# Fitting a nanobody to a strand and helix of Rpo11

An exposed strand edge offers backbone hydrogen bonds, while a neighbouring helix mixes nonpolar patches with charged side chains. A nanobody had to accommodate both at this site on Rpo11, a subunit of archaeal DNA-directed RNA polymerase.

Target sequence: MELKILEKSDDEMKMEIAGESHTLLNMLKIILLEDERVHTASYDMKHVTISEPVLFIKTENADPIDVVKAAVAKLITECEEFVTVFNKAVE

Starting nanobody: QVQLQESGGGLVQPGGSLRLSCAASGFTFRDDLMSWVRQAPGEGREWVSDIRPGGGPPFYADSVKGRFTIARDNVKNTLYLLMDSLKSDDTAVYYCARLETDLYDGILRLKMHWGQGTQVTVSS

The predicted pose of the binder on its target:
Amino acid sequence: MELKILEKSDDEMKMEIAGESHTLLNMLKIILLEDERVHTASYDMKHVTISEPVLFIKTENADPIDVVKAAVAKLITECEEFVTVFNKAVE
Amino acid sequence: QVQLQESGGGLVQPGGSLRLSCAASGFTFRDDLMSWVRQAPGEGREWVSDIRPGGGPPFYADSVKGRFTIARDNVKNTLYLLMDSLKSDDTAVYYCARLETDLYDGILRLKMHWGQGTQVTVSS
Repeated sequence: MELKILEKSDDEMKMEIAGESHTLLNMLKIILLEDERVHTASYDMKHVTISEPVLFIKTENADPIDVVKAAVAKLITECEEFVTVFNKAVE
Repeated sequence: QVQLQESGGGLVQPGGSLRLSCAASGFTFRDDLMSWVRQAPGEGREWVSDIRPGGGPPFYADSVKGRFTIARDNVKNTLYLLMDSLKSDDTAVYYCARLETDLYDGILRLKMHWGQGTQVTVSS
């Protein structure tokens, strides 16, 4: 997974996430909102059909990069469930 | 080459305890987020716990909070999971996981690495 950091401060970060589905990004937002360190999490597309999604987070007493790392690890864990089942089916 | 080798699994009775270890090599262990993940038979992977490189409290899934303790030894490059008050629902293969993080030219690249796993069986 690759994320382009557009803006970052001690407690806020904006990231562009290329090539990911709307469903996957919504799962990432849900995981972030479950984290006690996350005050705000949202994603937005400037144009529904052509712009890359932008994820915004604001944290409390935590580095946004560390919070995103933890959320991505959980997301990959959950999505690897699908990949693992699929790989076994095609073997 | 990144290597993660889990050990310490086995068969225990309900209420028993185990200590899992993960020997890590091929990367700068102290700089990375490390996790324990488990997979029960016929189920998907479940995140169990993670521990950050910089300190602060570890995080636990609600299903294990109060019973499991994650720890790391940055001198020995070893991740631990202390499991107490084990239940039959804790039966799974336990994986050590590393989130590789590269930040270069404003691009944050994230990749998960997995060990081979160690079997924990809690027999009722």

Residues were numbered sequentially along each chain, without an antibody numbering scheme. The binder's CDR3 loop ran along the target strand from Met1 to Ile5 and reached onto the helix, which also met CDR1 and the framework. Every structure and binding outcome here was computed rather than measured. Each round began from the current lead, initially the starting nanobody.

## Round 1: L108N

Asparagine replaced CDR3 Leu108, which lay against target Leu3 and hydrogen-bonded to it through the backbone. The modelled interface deteriorated sharply. No reliable pose emerged, suggesting that a polar amide suited this nonpolar surface poorly.

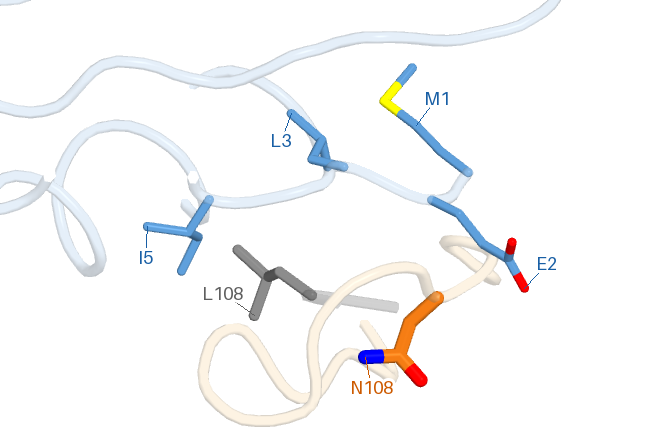
L108N overlaid on the earlier pose, with the old side chain gray, the new one orange, and target Met1, Glu2, Leu3 and Ile5 blue. The close-ups each come from a single predicted structure, whose polar contacts are dashed; only those that persist from model to model count as bonds in the text.

## Round 2: D50T

Asp50 in CDR2, which only grazed target Ala70 and Lys74, became threonine. A large deterioration followed, and the binder could not be placed with confidence. Such faint contacts did not explain the loss.

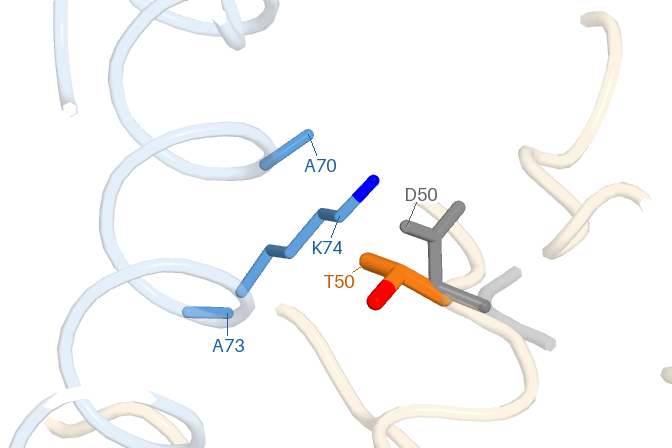
D50T near target Ala70, Ala73 and Lys74.

## Round 3: T101E and L110Q

In CDR3, glutamate replaced Thr101, which rested on target Lys69, and glutamine replaced Leu110, which touched target Val72 and paired with the Met1 backbone. The modelled interface deteriorated severely, leaving the pose uncertain. Lost hydrophobic packing was a plausible cause, but neither swap was tested alone.

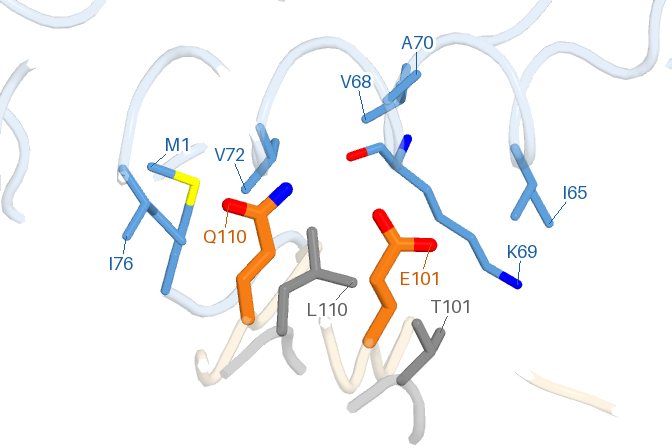
T101E and L110Q overlaid on the earlier pose, near target Met1, Lys69 and Val72.

## Round 4: L103D

CDR3 Leu103, in glancing contact with target Ile5, became aspartate. The modelled interface held about level, and the current lead stayed. Asp103 found no steady partner, while binder Ile107 and Leu108 gained contact with target Lys4 and Ile5, respectively. The old leucine had probably contributed little.

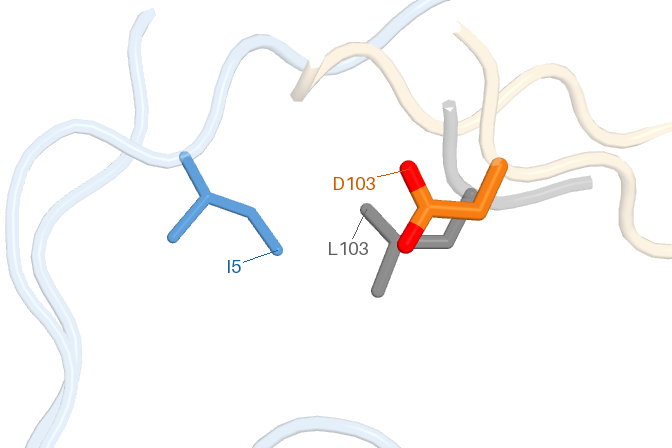
L103D beside target Ile5.

## Round 5: L108V

Valine took the place of binder Leu108 against target Leu3. This swap made the modelled interface deteriorate steeply, with no dependable pose. Hydrophobicity alone seemed insufficient: valine is shorter and branches nearer the backbone.

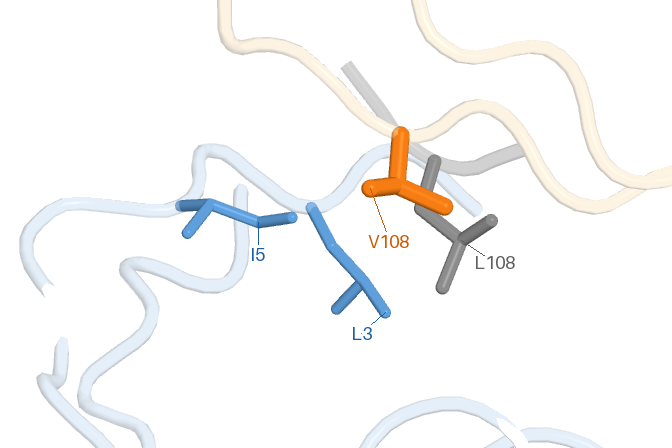
L108V with target Leu3 and Ile5.

## Round 6: L103Y

Binder Leu103, at the fringe of target Ile5, became tyrosine. Little changed in the modelled interface, and the swap was not kept. The ring settled against Ile5 without evident benefit, again suggesting a tolerant, peripheral position.

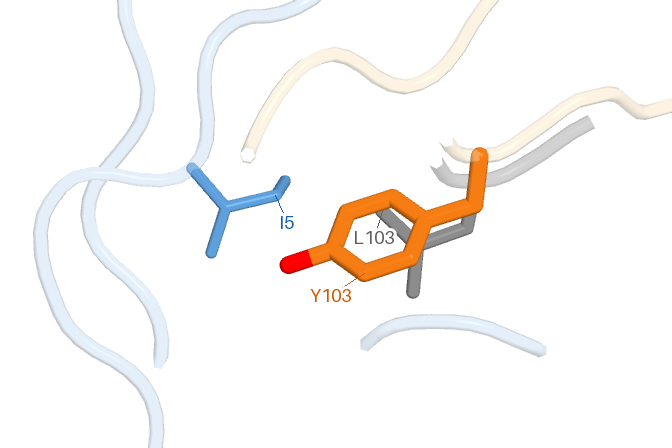
L103Y beside target Ile5.

## Round 7: T101S

Serine replaced binder Thr101, removing a methyl group beside target Lys69. The modelled interface improved greatly, and this variant became the current lead. Ser101 kept the packing and added a hydrogen bond to Lys69, perhaps because its hydroxyl could turn more freely toward the lysine.

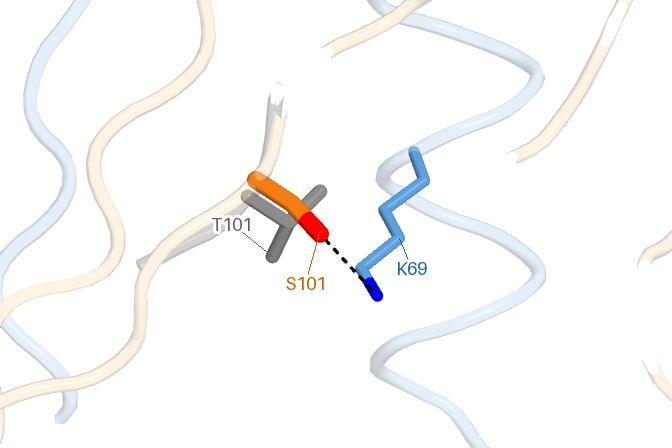
T101S beside target Lys69.

## Round 8: G54K and M112L

CDR2 Gly54, which had no steady target contact, became lysine, while CDR3 Met112, lying across target Ala73 and Ile76, became leucine. The modelled interface deteriorated. Lys54 found no partner, and Leu112 retained only Ile76, although binder Trp47 gained target Ala73 and binder Leu110 gained target Lys69. Leucine's shorter reach may have mattered, but the swaps could not be judged separately.

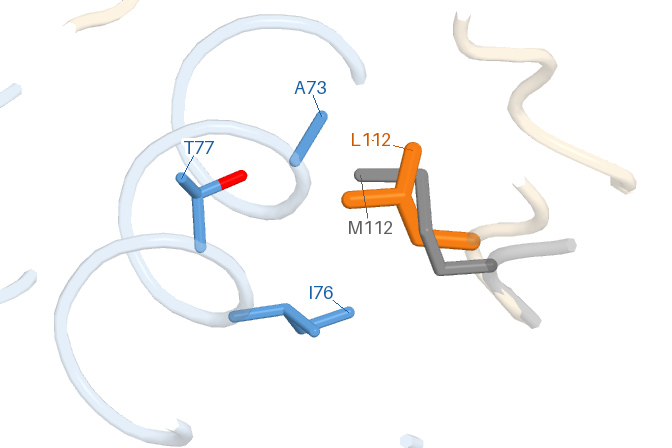
M112L with target Ala73, Ile76 and Thr77.

## Round 9: L99I

CDR3 Leu99, which leaned on target Lys69, became its isomer isoleucine. The deterioration of the modelled interface was large. Yet Ile99 touched Lys69, Val72 and Ala73, and binder Leu108 gained packing against target Leu3. These added contacts left the result unexplained.

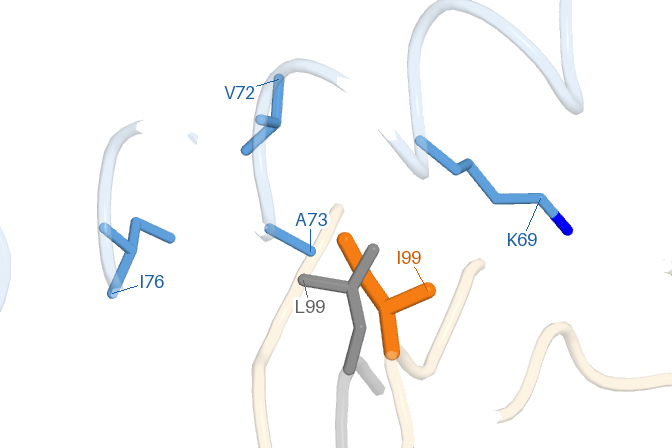
L99I with target Lys69, Val72, Ala73 and Ile76.

## Round 10: L110Y

In the current lead, Leu110 nestled against target Leu3 and Val72 while pairing with the Met1 backbone. With tyrosine there, the modelled interface deteriorated badly. No convincing pose remained, possibly because the rigid ring was too bulky for the space between strand and helix.

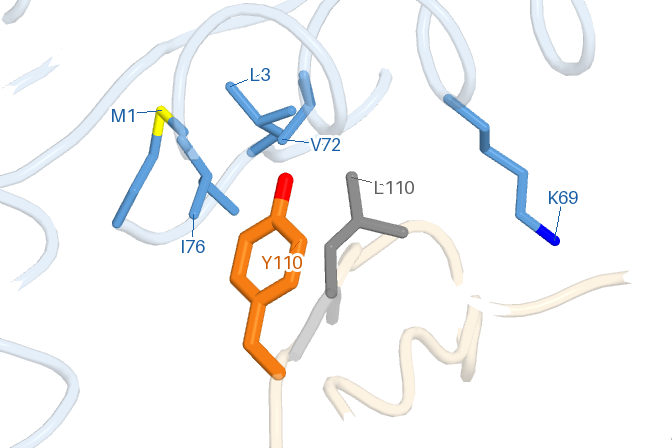
L110Y among target Met1, Leu3, Lys69, Val72 and Ile76.

## Round 11: S101K

Lysine replaced binder Ser101, the hydrogen-bond partner of target Lys69. The modelled interface deteriorated drastically, and the binder's placement became uncertain. A long, positive side chain beside another lysine probably brought repulsion, crowding or both.

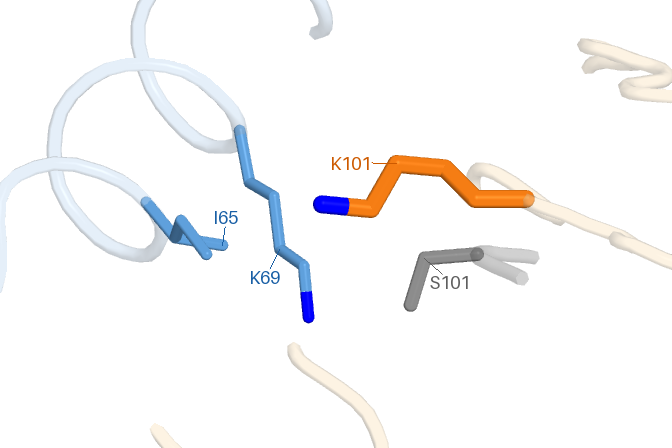
S101K overlaid on the earlier pose, near target Ile65 and Lys69.

## Round 12: S101D

Binder Ser101, bonded to target Lys69, next became aspartate. The modelled interface was essentially unchanged in quality, so serine stayed. Asp101 kept the packing and formed a salt bridge with Lys69, whose benefit may have been offset by the cost of stripping water from a charge.

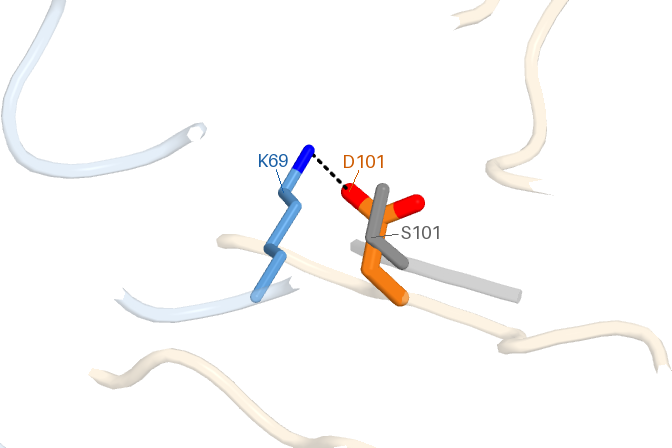
S101D beside target Lys69.

## Round 13: R109E

CDR3 Arg109, which lay along target Glu2 in a salt bridge, became glutamate. Reversing the charge made the modelled interface deteriorate. Glu109 still touched Glu2, so repulsion had likely replaced attraction. Packing against target Leu3 also shifted from binder Leu110 to Leu108.

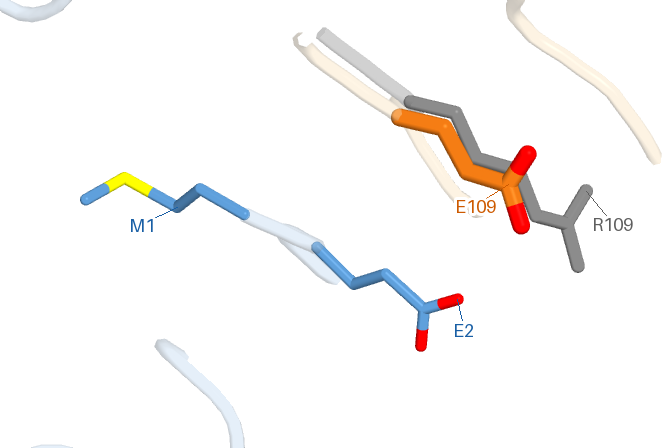
R109E with target Met1 and Glu2.

## Round 14: L108I and L110T

Binder Leu108, paired with the target's Leu3 backbone, became isoleucine. Binder Leu110, paired with target Met1 and touching Leu3 and Val72, became threonine. Together they caused a steep deterioration of the modelled interface.

The backbone pairing survived. Ile108 touched target Ile5 and Ile65, while Thr110 kept Val72 and added a hydrogen bond to the Met1 backbone, but lost Leu3. Side chains branching near the backbone may have filled this surface poorly, though neither swap could be singled out.

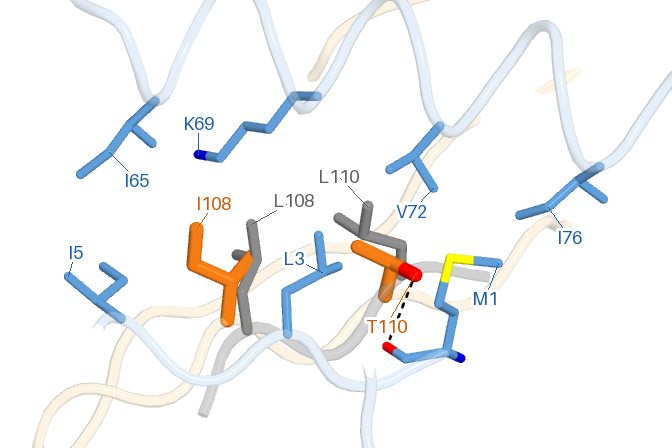
L108I and L110T near target Met1, Leu3, Ile5, Ile65 and Val72.

## Round 15: S101P and L103E

Proline replaced binder Ser101, bonded to target Lys69, and glutamate replaced binder Leu103, which brushed target Ile5 and Ile65. The modelled interface deteriorated heavily and gave no trustworthy pose. Proline, lacking a hydroxyl and restricting the backbone, was the likelier cause given the earlier tolerance at 103, but it was not tested alone.

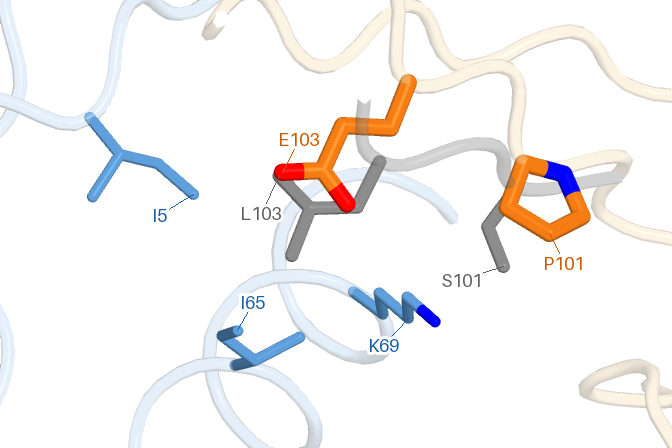
S101P and L103E with target Ile5, Ile65 and Lys69.

## Round 16: M112Y

Binder Met112, spanning target Ala73 and Ile76, became tyrosine. The modelled interface deteriorated. Tyr112 nevertheless kept both partners and hydrogen-bonded to target Thr77, while binder Leu108 gained packing against target Leu3. The contacts offered no clear reason, though flexible methionine may have fitted more comfortably.

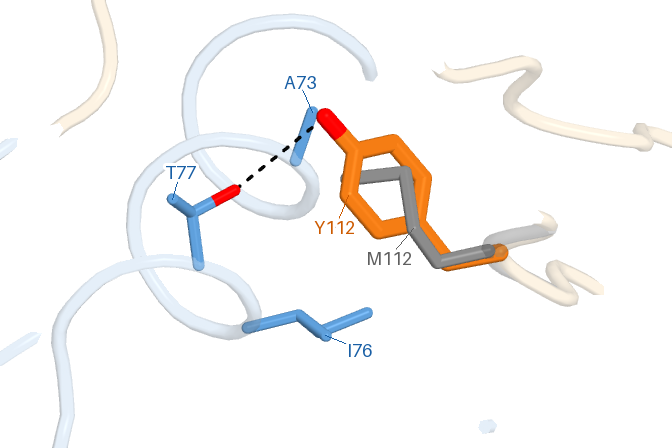
M112Y with target Ala73, Ile76 and Thr77.

## Round 17: L110G

Glycine removed the side chain that binder Leu110 placed against target Leu3 and Val72. A severe deterioration of the modelled interface resulted, with no settled pose. The swap probably left a hydrophobic gap and loosened the loop.

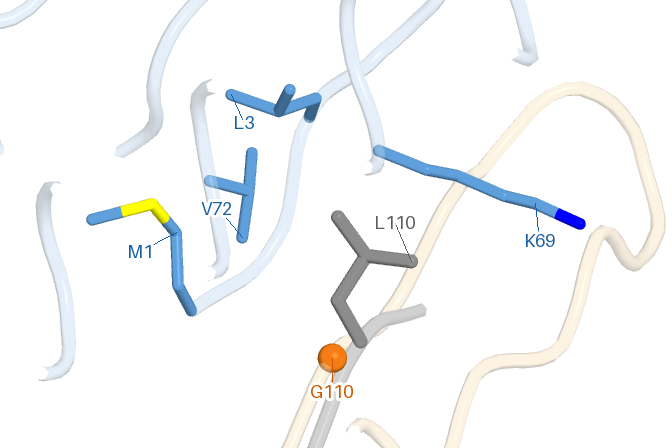
L110G with target Met1, Leu3, Lys69 and Val72.

## Round 18: R52Q

CDR2 Arg52, close to the like charge of target Arg37, became glutamine. The modelled interface improved, and R52Q joined T101S in the current lead. Gln52 rested on target Asp66 and hydrogen-bonded to its backbone, while the backbone of binder Trp47 gained a bond to target Glu78. Relief of charge repulsion was a likely contributor.

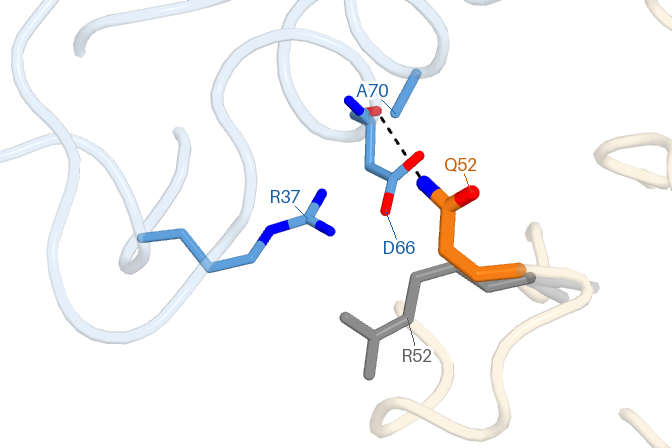
R52Q with target Arg37, Asp66 and Ala70.

## Round 19: P58A and L110M

CDR2 Pro58, without a steady target partner, became alanine, and binder Leu110, against target Leu3 and Val72, became methionine. The pair improved the modelled interface, and both were kept.

Met110 preserved those contacts and the backbone bond to target Met1, and also reached target Lys69, as did binder Leu108. Ala58 made no steady contact, and binder Gln52 lost its bond to target Asp66. A flexible, nonpolar chain may have filled the space better, but an effect of Ala58 on loop shape could not be excluded.

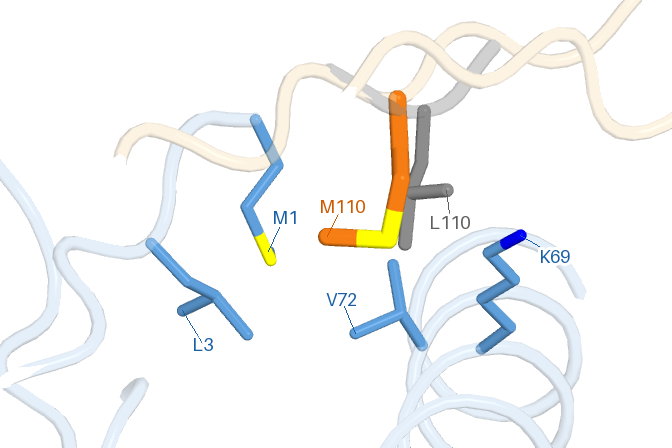
L110M with target Met1, Leu3, Lys69 and Val72.

## The design with R52Q, P58A, T101S and L110M

The best design carried these four swaps. Its modelled interface was confidently predicted and greatly improved over the start.

Final sequence: QVQLQESGGGLVQPGGSLRLSCAASGFTFRDDLMSWVRQAPGEGREWVSDIQPGGGPAFYADSVKGRFTIARDNVKNTLYLLMDSLKSDDTAVYYCARLESDLYDGILRMKMHWGQGTQVTVSS

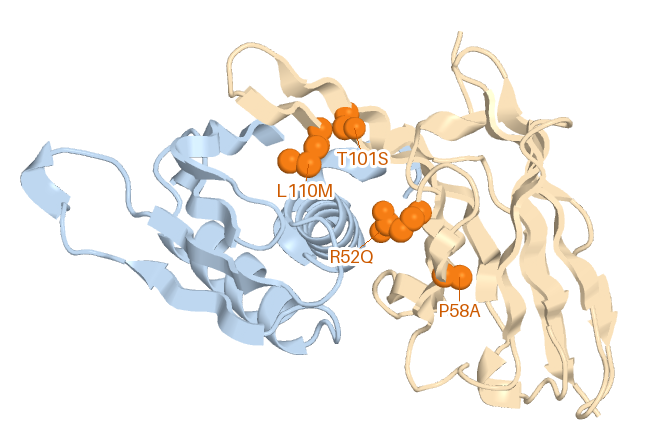
The final complex, with the target pale blue, the binder pale orange and side chains differing from the start as orange spheres.

## What this target wanted from a binder

The predictions favored a CDR3 whose backbone at 106, 108 and 110 paired with target Ile5, Leu3 and Met1. Side-chain shape appeared to matter, with leucine preferred at 99 and 108, methionine or leucine at 110, and methionine at 112. Binder Leu33, Val37, Arg45, Trp47 and Trp114 also met the helix, but were never varied.

Around the target's charges, the models favored serine or aspartate at binder 101 facing Lys69, arginine at 109 facing Glu2, and neutral glutamine at 52 near Arg37. Position 103 tolerated change, whereas Asp50 was better retained. The predictions argued against like-charge neighbours, asparagine or valine at 108, glycine at 110, and tyrosine at 110 or 112. Extra contacts alone were no assurance of better predicted binding.